# Nanobody design against an ASCH domain-containing protein

The target is an ASCH domain-containing protein from Alphaproteobacteria.

Target sequence: MTDRPILFSGSMIRANRQGLKTNTRRELKPQPKVMKNGGWYRPFPQEPTNWQYALGGIIHAYAKVRIVEGDRLWVRETWSHTGDHVFSISEARRCPFGHAIYQADENPEYPHAKFWPSIHMPREFSRMTLIVTGVKIERLKDISREDAIAEGLEWVAPTYGIPGIASTWHGDPRESYFALWDHINGAGAAAKNPWVVAYAYTVHLCNIDQMREAA

Starting nanobody, numbered sequentially along the chain: QVQLQESGGGLVQAGGSLRLSCAASGSTFNIHIMGWYRQAPGKEREFVATIFRSGATDYADSVKGRFTISRDNAKNTVYLQMNSLKPEDTAVYYCAVKRGGFASDLSDFSYWGQGTQVTVSS

This is the structural model for those sequences.
Amino acid sequence: MTDRPILFSGSMIRANRQGLKTNTRRELKPQPKVMKNGGWYRPFPQEPTNWQYALGGIIHAYAKVRIVEGDRLWVRETWSHTGDHVFSISEARRCPFGHAIYQADENPEYPHAKFWPSIHMPREFSRMTLIVTGVKIERLKDISREDAIAEGLEWVAPTYGIPGIASTWHGDPRESYFALWDHINGAGAAAKNPWVVAYAYTVHLCNIDQMREAA
Amino acid sequence: QVQLQESGGGLVQAGGSLRLSCAASGSTFNIHIMGWYRQAPGKEREFVATIFRSGATDYADSVKGRFTISRDNAKNTVYLQMNSLKPEDTAVYYCAVKRGGFASDLSDFSYWGQGTQVTVSS
Repeated sequence: MTDRPILFSGSMIRANRQGLKTNTRRELKPQPKVMKNGGWYRPFPQEPTNWQYALGGIIHAYAKVRIVEGDRLWVRETWSHTGDHVFSISEARRCPFGHAIYQADENPEYPHAKFWPSIHMPREFSRMTLIVTGVKIERLKDISREDAIAEGLEWVAPTYGIPGIASTWHGDPRESYFALWDHINGAGAAAKNPWVVAYAYTVHLCNIDQMREAA
Repeated sequence: QVQLQESGGGLVQAGGSLRLSCAASGSTFNIHIMGWYRQAPGKEREFVATIFRSGATDYADSVKGRFTISRDNAKNTVYLQMNSLKPEDTAVYYCAVKRGGFASDLSDFSYWGQGTQVTVSS
């Protein structure tokens, strides 16, 4: 079991906090070379970070995914600190007063807060932990209806979508998810149908160092 | 450890209605998918309905238009309103919840209730 950081945008933070999101997809890097349809990636039982793509009894490609089932992911998001005279992350870490605030929340008391990028958030200020319950490698367009909904889509009949992202509202949740993918990764990104790693997880609304042992 | 308790089953005349409830307790995480399955004597357990935390629903063709699934996220409770009941709806009805894993794996429900008997007389 390993503790690792993971980054989310504000809309995905809100989806996780609401319990609408229980899996996430990230582009597999590097992308494997030419692949044939009809095979699948399987991890080595002895080395679950090493994956092989097999078709017709022949191994055609390899991939490495460092996150495995049971790993704990501490969530990084765009954040700030309310402490007096806190203008840097070092000062936030030393401040005995104030507390972290998060761009994903409404912060009406702090209209002039300077937010820091998620990549810079120290572990101690993370408020959300994910426990990985599944890992798979697939093409983006192989996402099922059910897993697309679990990527955090709201249902506002008769459409699925993400509040605040107008392009995501479609009747088919897979199309809504592809539009979300394009919003995050750039126009036309979903049409490339990249290989992705998918993580399934449970969401825990606490810092990773304040987790009780998993039930 | 998620504990599931069904209620609301019973005997009803054909054409009648029943409302099943299932309360989930002991969860340390938000439950994304809750569902109902049923099993008639001598038959395999079959899908009835599921509901996502978002409110999205899915139904078996045999119950579509007659049954309505709903949930109360604050109470971790799922409901099945069963209208226009037929003798072929007679079964033990089971509540189900996933602990984790991918939503697409509906065969991998982690927690099941004890079941509640629904009997529809002609």

All structures and binding outcomes here come from a structure prediction model, not from measurement.

## CDR1 and the CDR3 glycines

What happens when the binder takes N30F/G101D, one swap in CDR1 and one in CDR3?

Result: The calculation strongly disfavors this candidate. In the starting design, binder Asn30 rests against target Gly19, and the backbone of binder Gly101 hydrogen-bonds to target Thr133. The candidate has no reliable pose, and the effects of the added ring and added charge cannot be separated. The starting design remains the parent sequence, on which the next candidate is built.

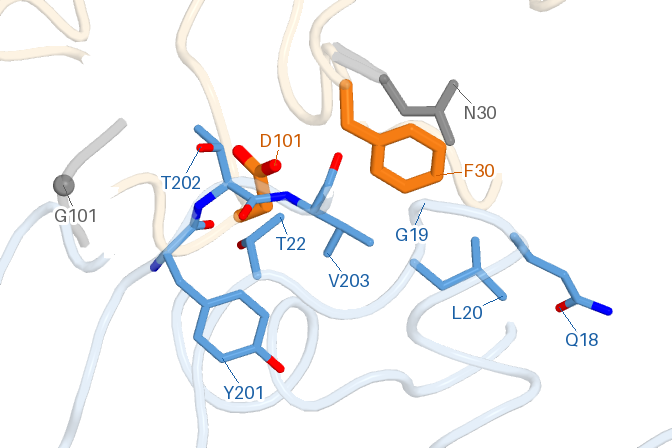
N30F/G101D is overlaid on the parent's pose near target Gly19, Thr22 and Thr202, with old side chains gray, new ones orange and target residues blue. These views use one predicted model apiece and draw its polar contacts as dashes; the text goes by what most predictions agree on, which may be fewer bonds.

How does the single CDR3 swap G100E fare?

Result: It ranks far worse than the parent sequence. Binder Gly100 only grazes target Thr133, yet with glutamate there the model cannot place the nanobody with confidence. The loop may need glycine's small size or backbone freedom.

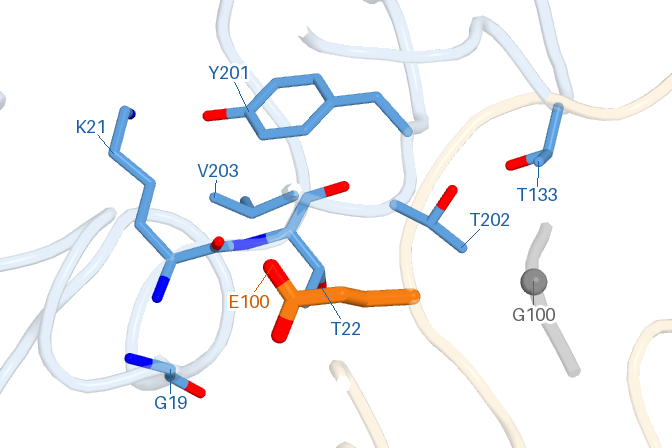
G100E is overlaid on the parent's pose beside target Thr22, Thr133 and Thr202.

## CDR2 and its neighboring loops

What do two asparagines in CDR2, S54N/D58N, do?

Result: This candidate is a better predicted binder and becomes the parent sequence. Binder Ser54 only brushes the target, whereas the longer Asn54 hydrogen-bonds to the backbone of target Leu153 and lies against target Trp155.

Binder Asp58 forms a salt bridge with target Arg145 but sits near the like charge of target Glu146. Neutral Asn58 hydrogen-bonds to that arginine, presumably without the repulsion. Either swap, or both, could account for the gain.

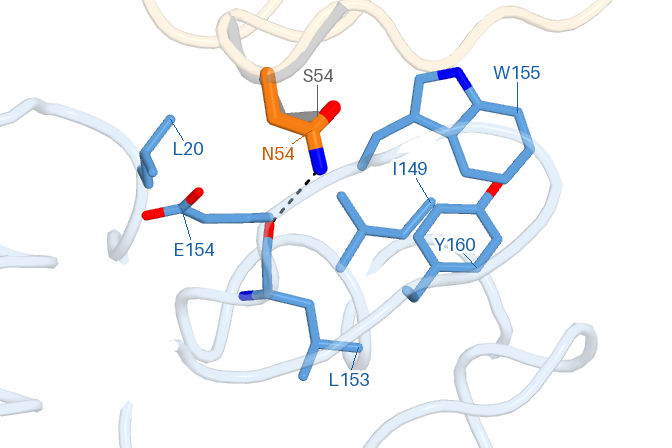
S54N is shown with target Ile149, Leu153 and Trp155.

How does an aromatic residue in CDR3, G100Y, compare?

Result: The swap is computed to be highly unfavorable. Binder Gly100 lightly touches target Thr133, and the tyrosine version yields no dependable pose. Since a neutral ring fares as glutamate does, charge alone is unlikely to be the problem.

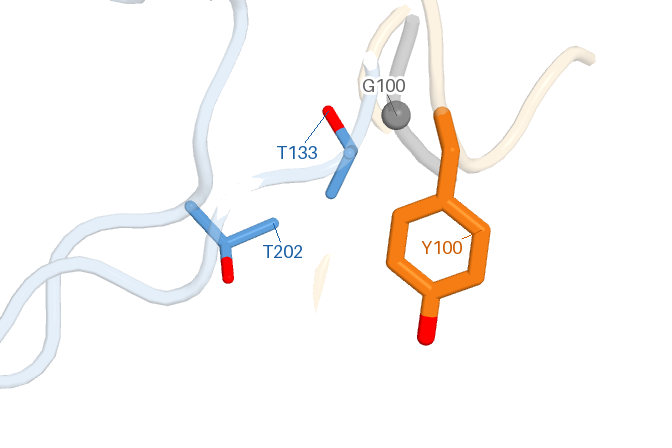
G100Y appears beside target Thr133 and Thr202.

What follows from shortening a CDR1 side chain with H32S?

Result: The calculation favors it, and Ser32 joins the parent sequence. Binder His32 hydrogen-bonds to the backbone of target Leu20 and presses against target Leu20, Thr22 and Ala150, while serine just reaches Thr22.

Elsewhere, binder Phe29 leaves target Thr202 for target Gln18, Gly19 and Val203. Binder Asn30 loses target Gly19, and binder Asn58 loses its hydrogen bond to target Arg145. The contacts of Ser32 itself do not explain the gain, but a smaller residue may let CDR1 settle into a better position.

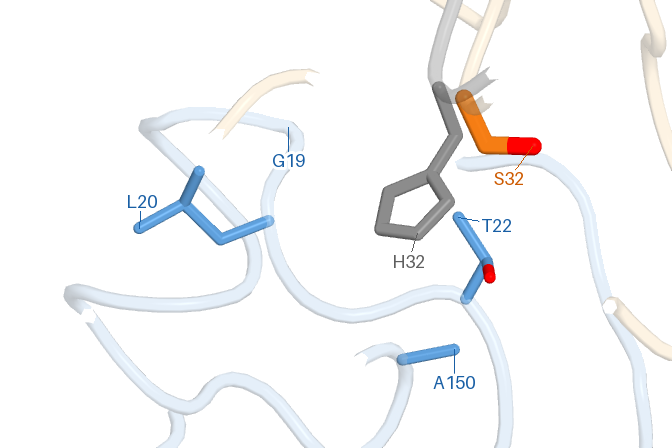
H32S is shown among target Gly19, Leu20, Thr22 and Ala150.

Where does A56W/G100H, which adds rings to CDR2 and CDR3, rank?

Result: It ranks far worse. In the parent sequence, binder Ala56 nestles against target Trp155 and Tyr160, and binder Gly100 skims target Thr133 and Thr202. No trustworthy pose emerges for the candidate. Replacing Gly100 could be enough to explain this, so the effect of the tryptophan is unknown.

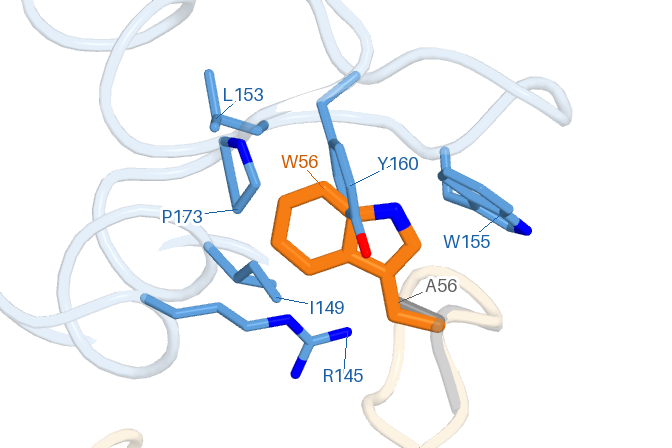
A56W is overlaid on the parent's pose near target Ile149, Trp155 and Tyr160.

What is the effect of F29W/N58V, in CDR1 and CDR2?

Result: The pair makes a much poorer predicted binder, with no reliable placement. In the parent sequence, binder Phe29 contacts target Gln18, Gly19, Val203 and Leu205, while binder Asn58 hardly meets target Arg145. Tryptophan may be too bulky for the phenylalanine's site, though the valine could also contribute.

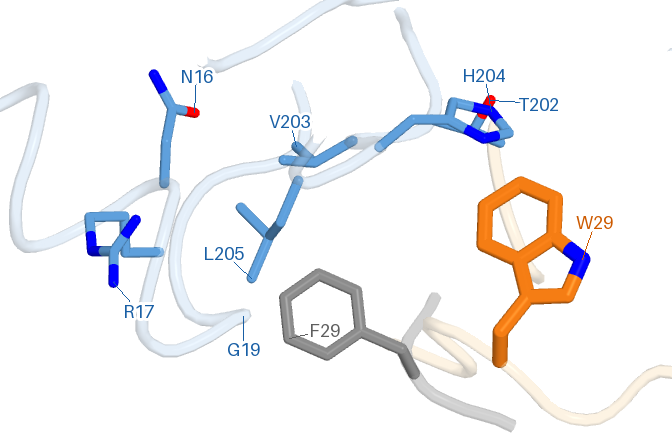
F29W is drawn with target Gly19, Val203 and Leu205.

## Around the CDR3 loop

How does the calculation treat S104Y in CDR3?

Result: The swap is disfavored. Binder Ser104 hydrogen-bonds to target Asp147 through both backbone and side chain, whereas Tyr104 merely leans on it. A short hydroxyl side chain can meet a carboxylate alongside the backbone, and tyrosine probably holds its hydroxyl too far out to do so.

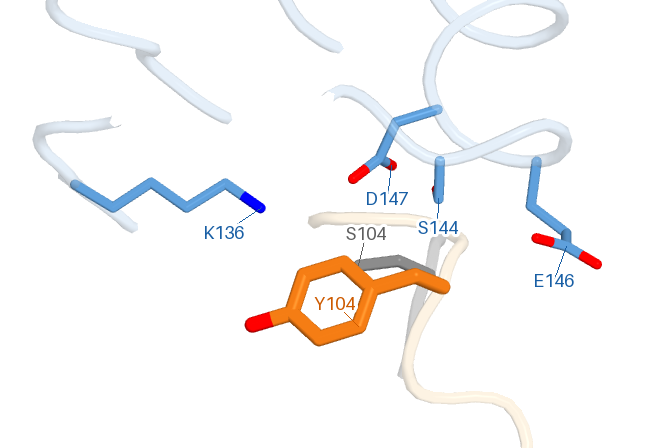
S104Y is shown near target Lys136, Glu146 and Asp147.

What about exchanging aromatics in CDR2 and CDR3 with F52W/F102Y?

Result: This is computed to be very unfavorable. Binder Phe52 lies on target Glu146 and Ile149. Binder Phe102 fills a site lined by target Asn23, Gly134 to Lys136, Asp147 and Ala198 to Ala200. The candidate cannot be placed with confidence. That site may have no room for a hydroxyl, or tryptophan may crowd the target helix, but neither swap is tested alone.

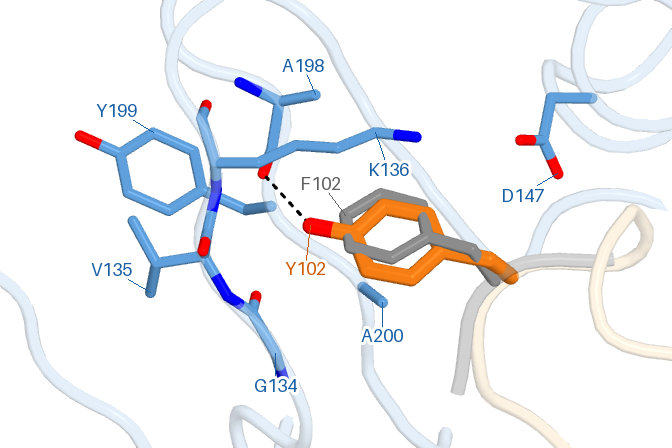
F102Y appears among target Gly134, Lys136, Asp147 and Tyr199.

How does G100I/A103N, with both swaps in CDR3, turn out?

Result: The candidate ranks far worse. Binder Ile100 trades glycine's faint contacts for an equally faint one with target Thr22. Binder Ala103 sits against target Glu146 and makes a backbone hydrogen bond to target Asp147, but Asn103 only brushes them. Binder Gly101 and Ser104 also lose their backbone hydrogen bonds to the target, suggesting that the whole loop is unseated.

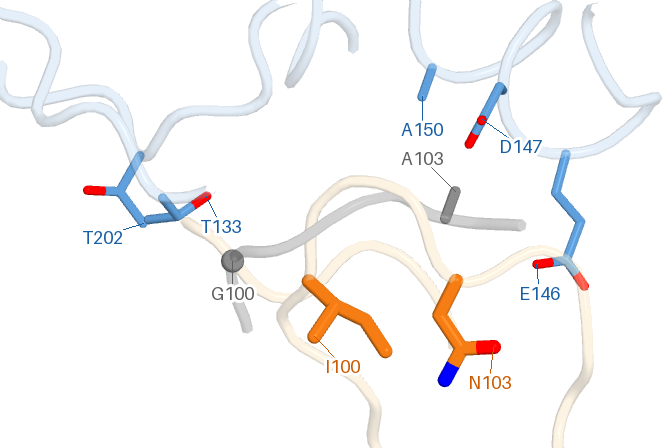
G100I/A103N is shown with target Thr133, Glu146, Asp147 and Thr202.

What if both of these CDR3 glycines become small hydrophobic residues, as in G100V/G101A?

Result: The calculation heavily disfavors the pair. In the parent sequence, binder Gly100 and Gly101 run past target Thr133, where the second makes a backbone hydrogen bond. The candidate has no convincing pose. Even modest side chains may hinder this turn, although alanine's share is unclear.

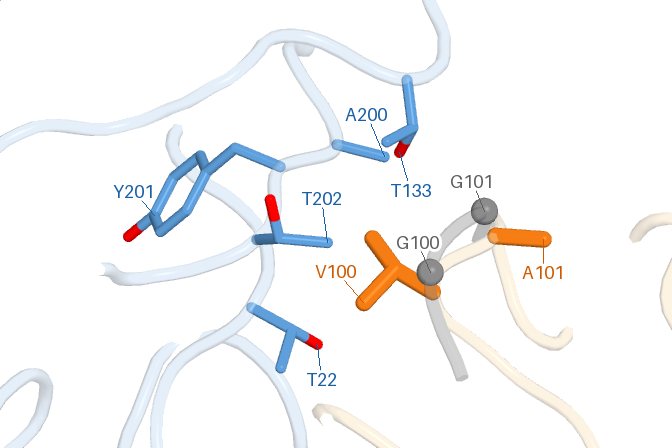
G100V/G101A is drawn beside target Thr22, Thr133 and Thr202.

## The CDR1 edge and the other contact loops

How does N30T in CDR1 compare with the parent sequence?

Result: It is a poorer predicted binder. In the current parent sequence, binder Asn30 contacts target Thr202 and Val203 and hydrogen-bonds to the Val203 backbone. Thr30 instead touches target Gly19 and bonds to Val203 backbone to backbone.

Binder Phe29 moves from target Gln18, Gly19 and Val203 back to Thr202. That shift may outweigh the new hydrogen bonds from binder Thr28 to target His204 and from binder Asn58 to target Arg145.

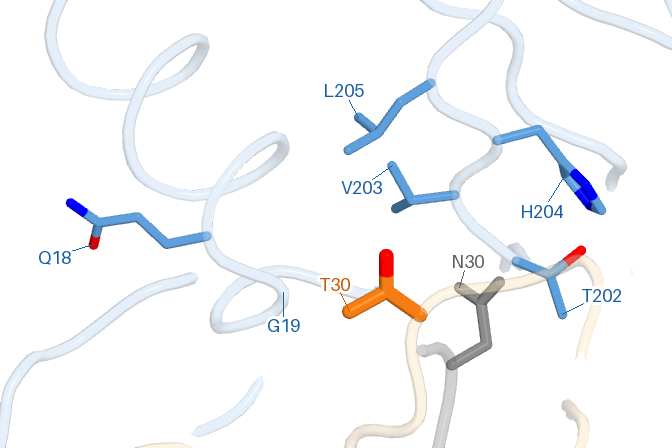
N30T is shown with target Gly19, Thr202, Val203 and His204.

What comes of N54S/L106P, which restores a CDR2 serine and puts proline in CDR3?

Result: This candidate ranks worse. Binder Ser54 lacks asparagine's hydrogen bond to target Leu153 and its close fit against target Trp155. Binder Leu106 rests on target Glu146, but Pro106 makes no lasting contact. Binder Ala56 gains target Ile149, apparently too little to compensate. Either swap may be responsible.

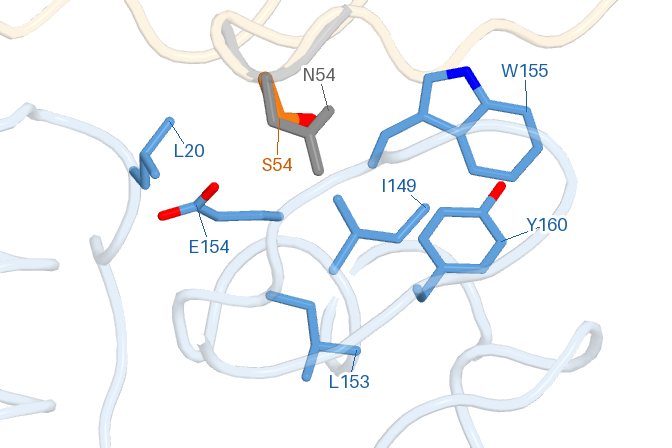
N54S appears near target Ile149, Leu153 and Trp155.

What does a small polar side chain in CDR3, G100S, do?

Result: It is strongly disfavored by the calculation. Binder Gly100 scarcely touches target Thr133 and Thr202, yet serine leaves the pose uncertain. With serine, glutamate and tyrosine each costly alone, the likeliest inference is that the loop needs a backbone shape or close approach that glycine allows.

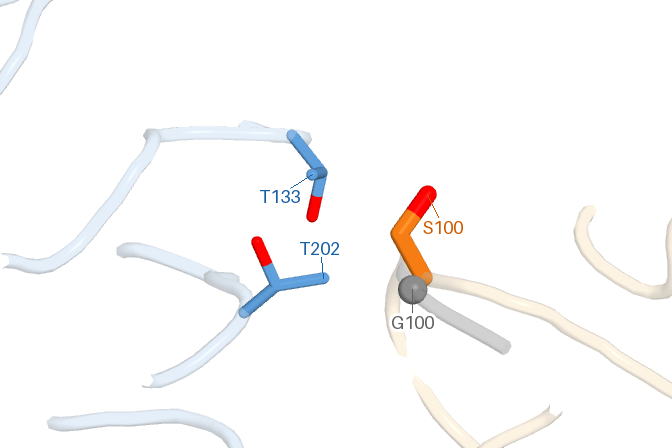
G100S is drawn next to target Thr133 and Thr202.

How do the adjacent CDR1 swaps F29R/N30T fare?

Result: Together they give a far poorer predicted binder. Of the patch that binder Phe29 covers, Arg29 keeps only target Leu205, and binder Thr30 keeps only target Thr202. Binder Ala56 loses target Trp155, although binder Asn58 regains its bond to target Arg145. N30T alone costs less, which suggests that a flexible, charged side chain is a poor substitute for the ring.

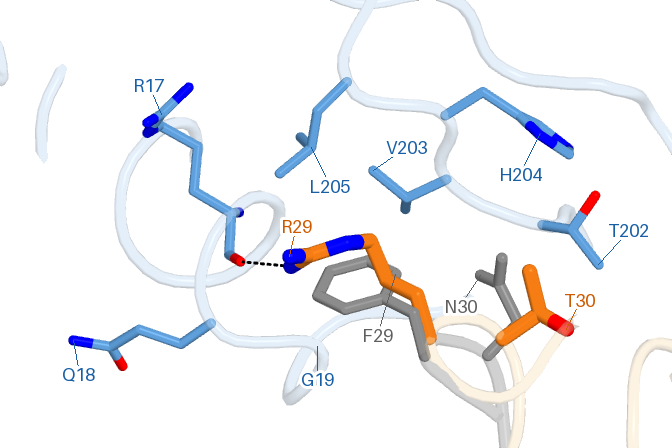
F29R/N30T is shown with target Gln18, Thr202, Val203 and Leu205.

Where does the CDR1 swap N30H rank?

Result: It ranks worse than the parent sequence. Binder His30 leaves target Thr202 and Val203, hydrogen-bonding instead to the backbone of target Arg17 and lying against target Gln18 and Gly19. Binder Phe29 shifts just as it does with N30T. Both replacements seem to take up surface that the phenylalanine would otherwise use.

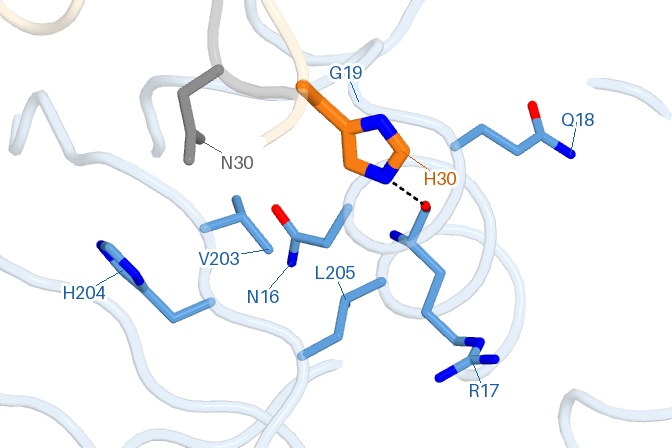
N30H appears beside target Arg17, Gln18, Gly19 and Val203.

What happens with a smaller hydrophobic residue in CDR1, F29V?

Result: The swap is computed to be highly unfavorable. Binder Phe29 spans target Gln18, Gly19, Val203 and Leu205, whereas valine only just reaches Val203. Hydrophobicity alone appears insufficient without the ring's reach and flat face.

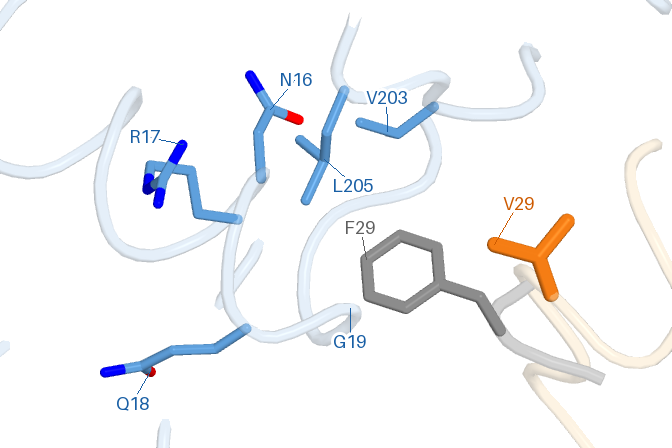
F29V is drawn among target Gln18, Gly19, Val203 and Leu205.

How does the calculation judge G101N/F102W in CDR3?

Result: The candidate ranks far worse. Binder Asn101 loses glycine's backbone hydrogen bond and only skims target Thr22, Thr133 and Ala200, while binder Gly100 takes over the bond to Thr133. Binder Trp102 keeps the phenylalanine's contacts except target Asp147. The loop may be strained, but these modest changes do not fully explain so large a drop.

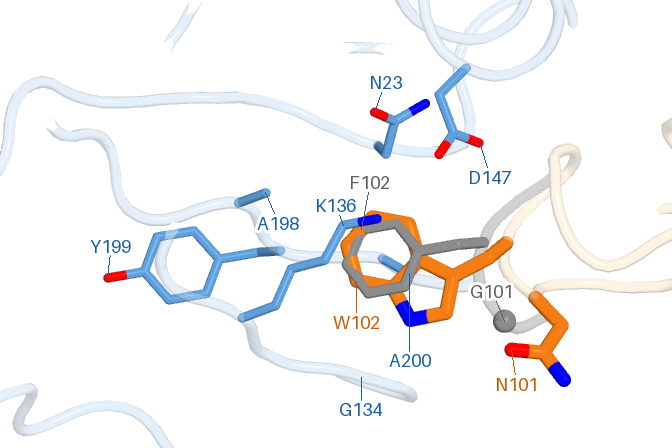
G101N/F102W is shown with target Asn23, Lys136, Asp147 and Ala200.

## The whole interface

The best design carries H32S/S54N/D58N and is a far better predicted binder than the starting nanobody, with a confidently modelled interface.

Final sequence: QVQLQESGGGLVQAGGSLRLSCAASGSTFNISIMGWYRQAPGKEREFVATIFRNGATNYADSVKGRFTISRDNAKNTVYLQMNSLKPEDTAVYYCAVKRGGFASDLSDFSYWGQGTQVTVSS

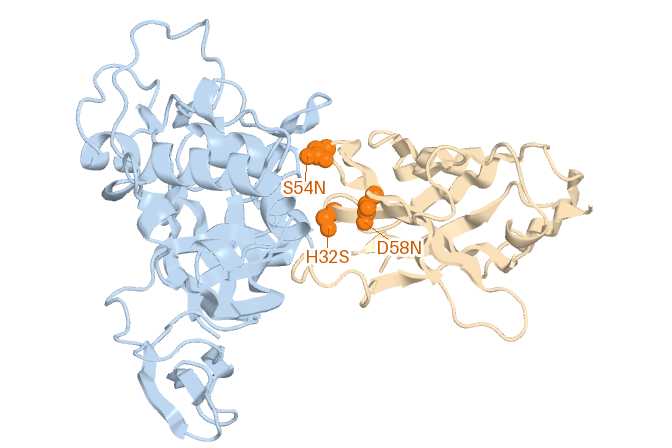
The final complex shows the target in pale blue and the binder in pale orange, with the side chains changed by H32S/S54N/D58N as orange spheres.

In CDR3, the predictions favor binder Phe102 set against the target strands around Gly134 and Tyr199, with small residues on either side. Binder Gly101 offers its backbone to target Thr133, while binder Ala103 and Ser104 hydrogen-bond to target Asp147. Every candidate that replaces binder Gly100 ranks far worse, despite that residue's slight contact. The evidence for binder positions 101 to 103 is less direct, because it comes only from paired swaps.

In CDR1, the predictions favor a phenyl ring at binder position 29, an asparagine at 30 that reaches the backbone of target Val203, and the smaller serine over histidine at 32. In CDR2, they favor binder Asn54 and Asn58 as a pair, the first bonding to the backbone of target Leu153 and the second removing a negative charge near target Glu146. Binder Phe52 and Ala56 supply nonpolar contact, and binder Arg53 and Thr57 hydrogen-bond to target Gln18 and Arg145, respectively.

The predictions argue against adding side chains to the binder's CDR3 glycines, enlarging its contact aromatics or Ser104, and making CDR1 swaps that remove Phe29 or push it off its patch.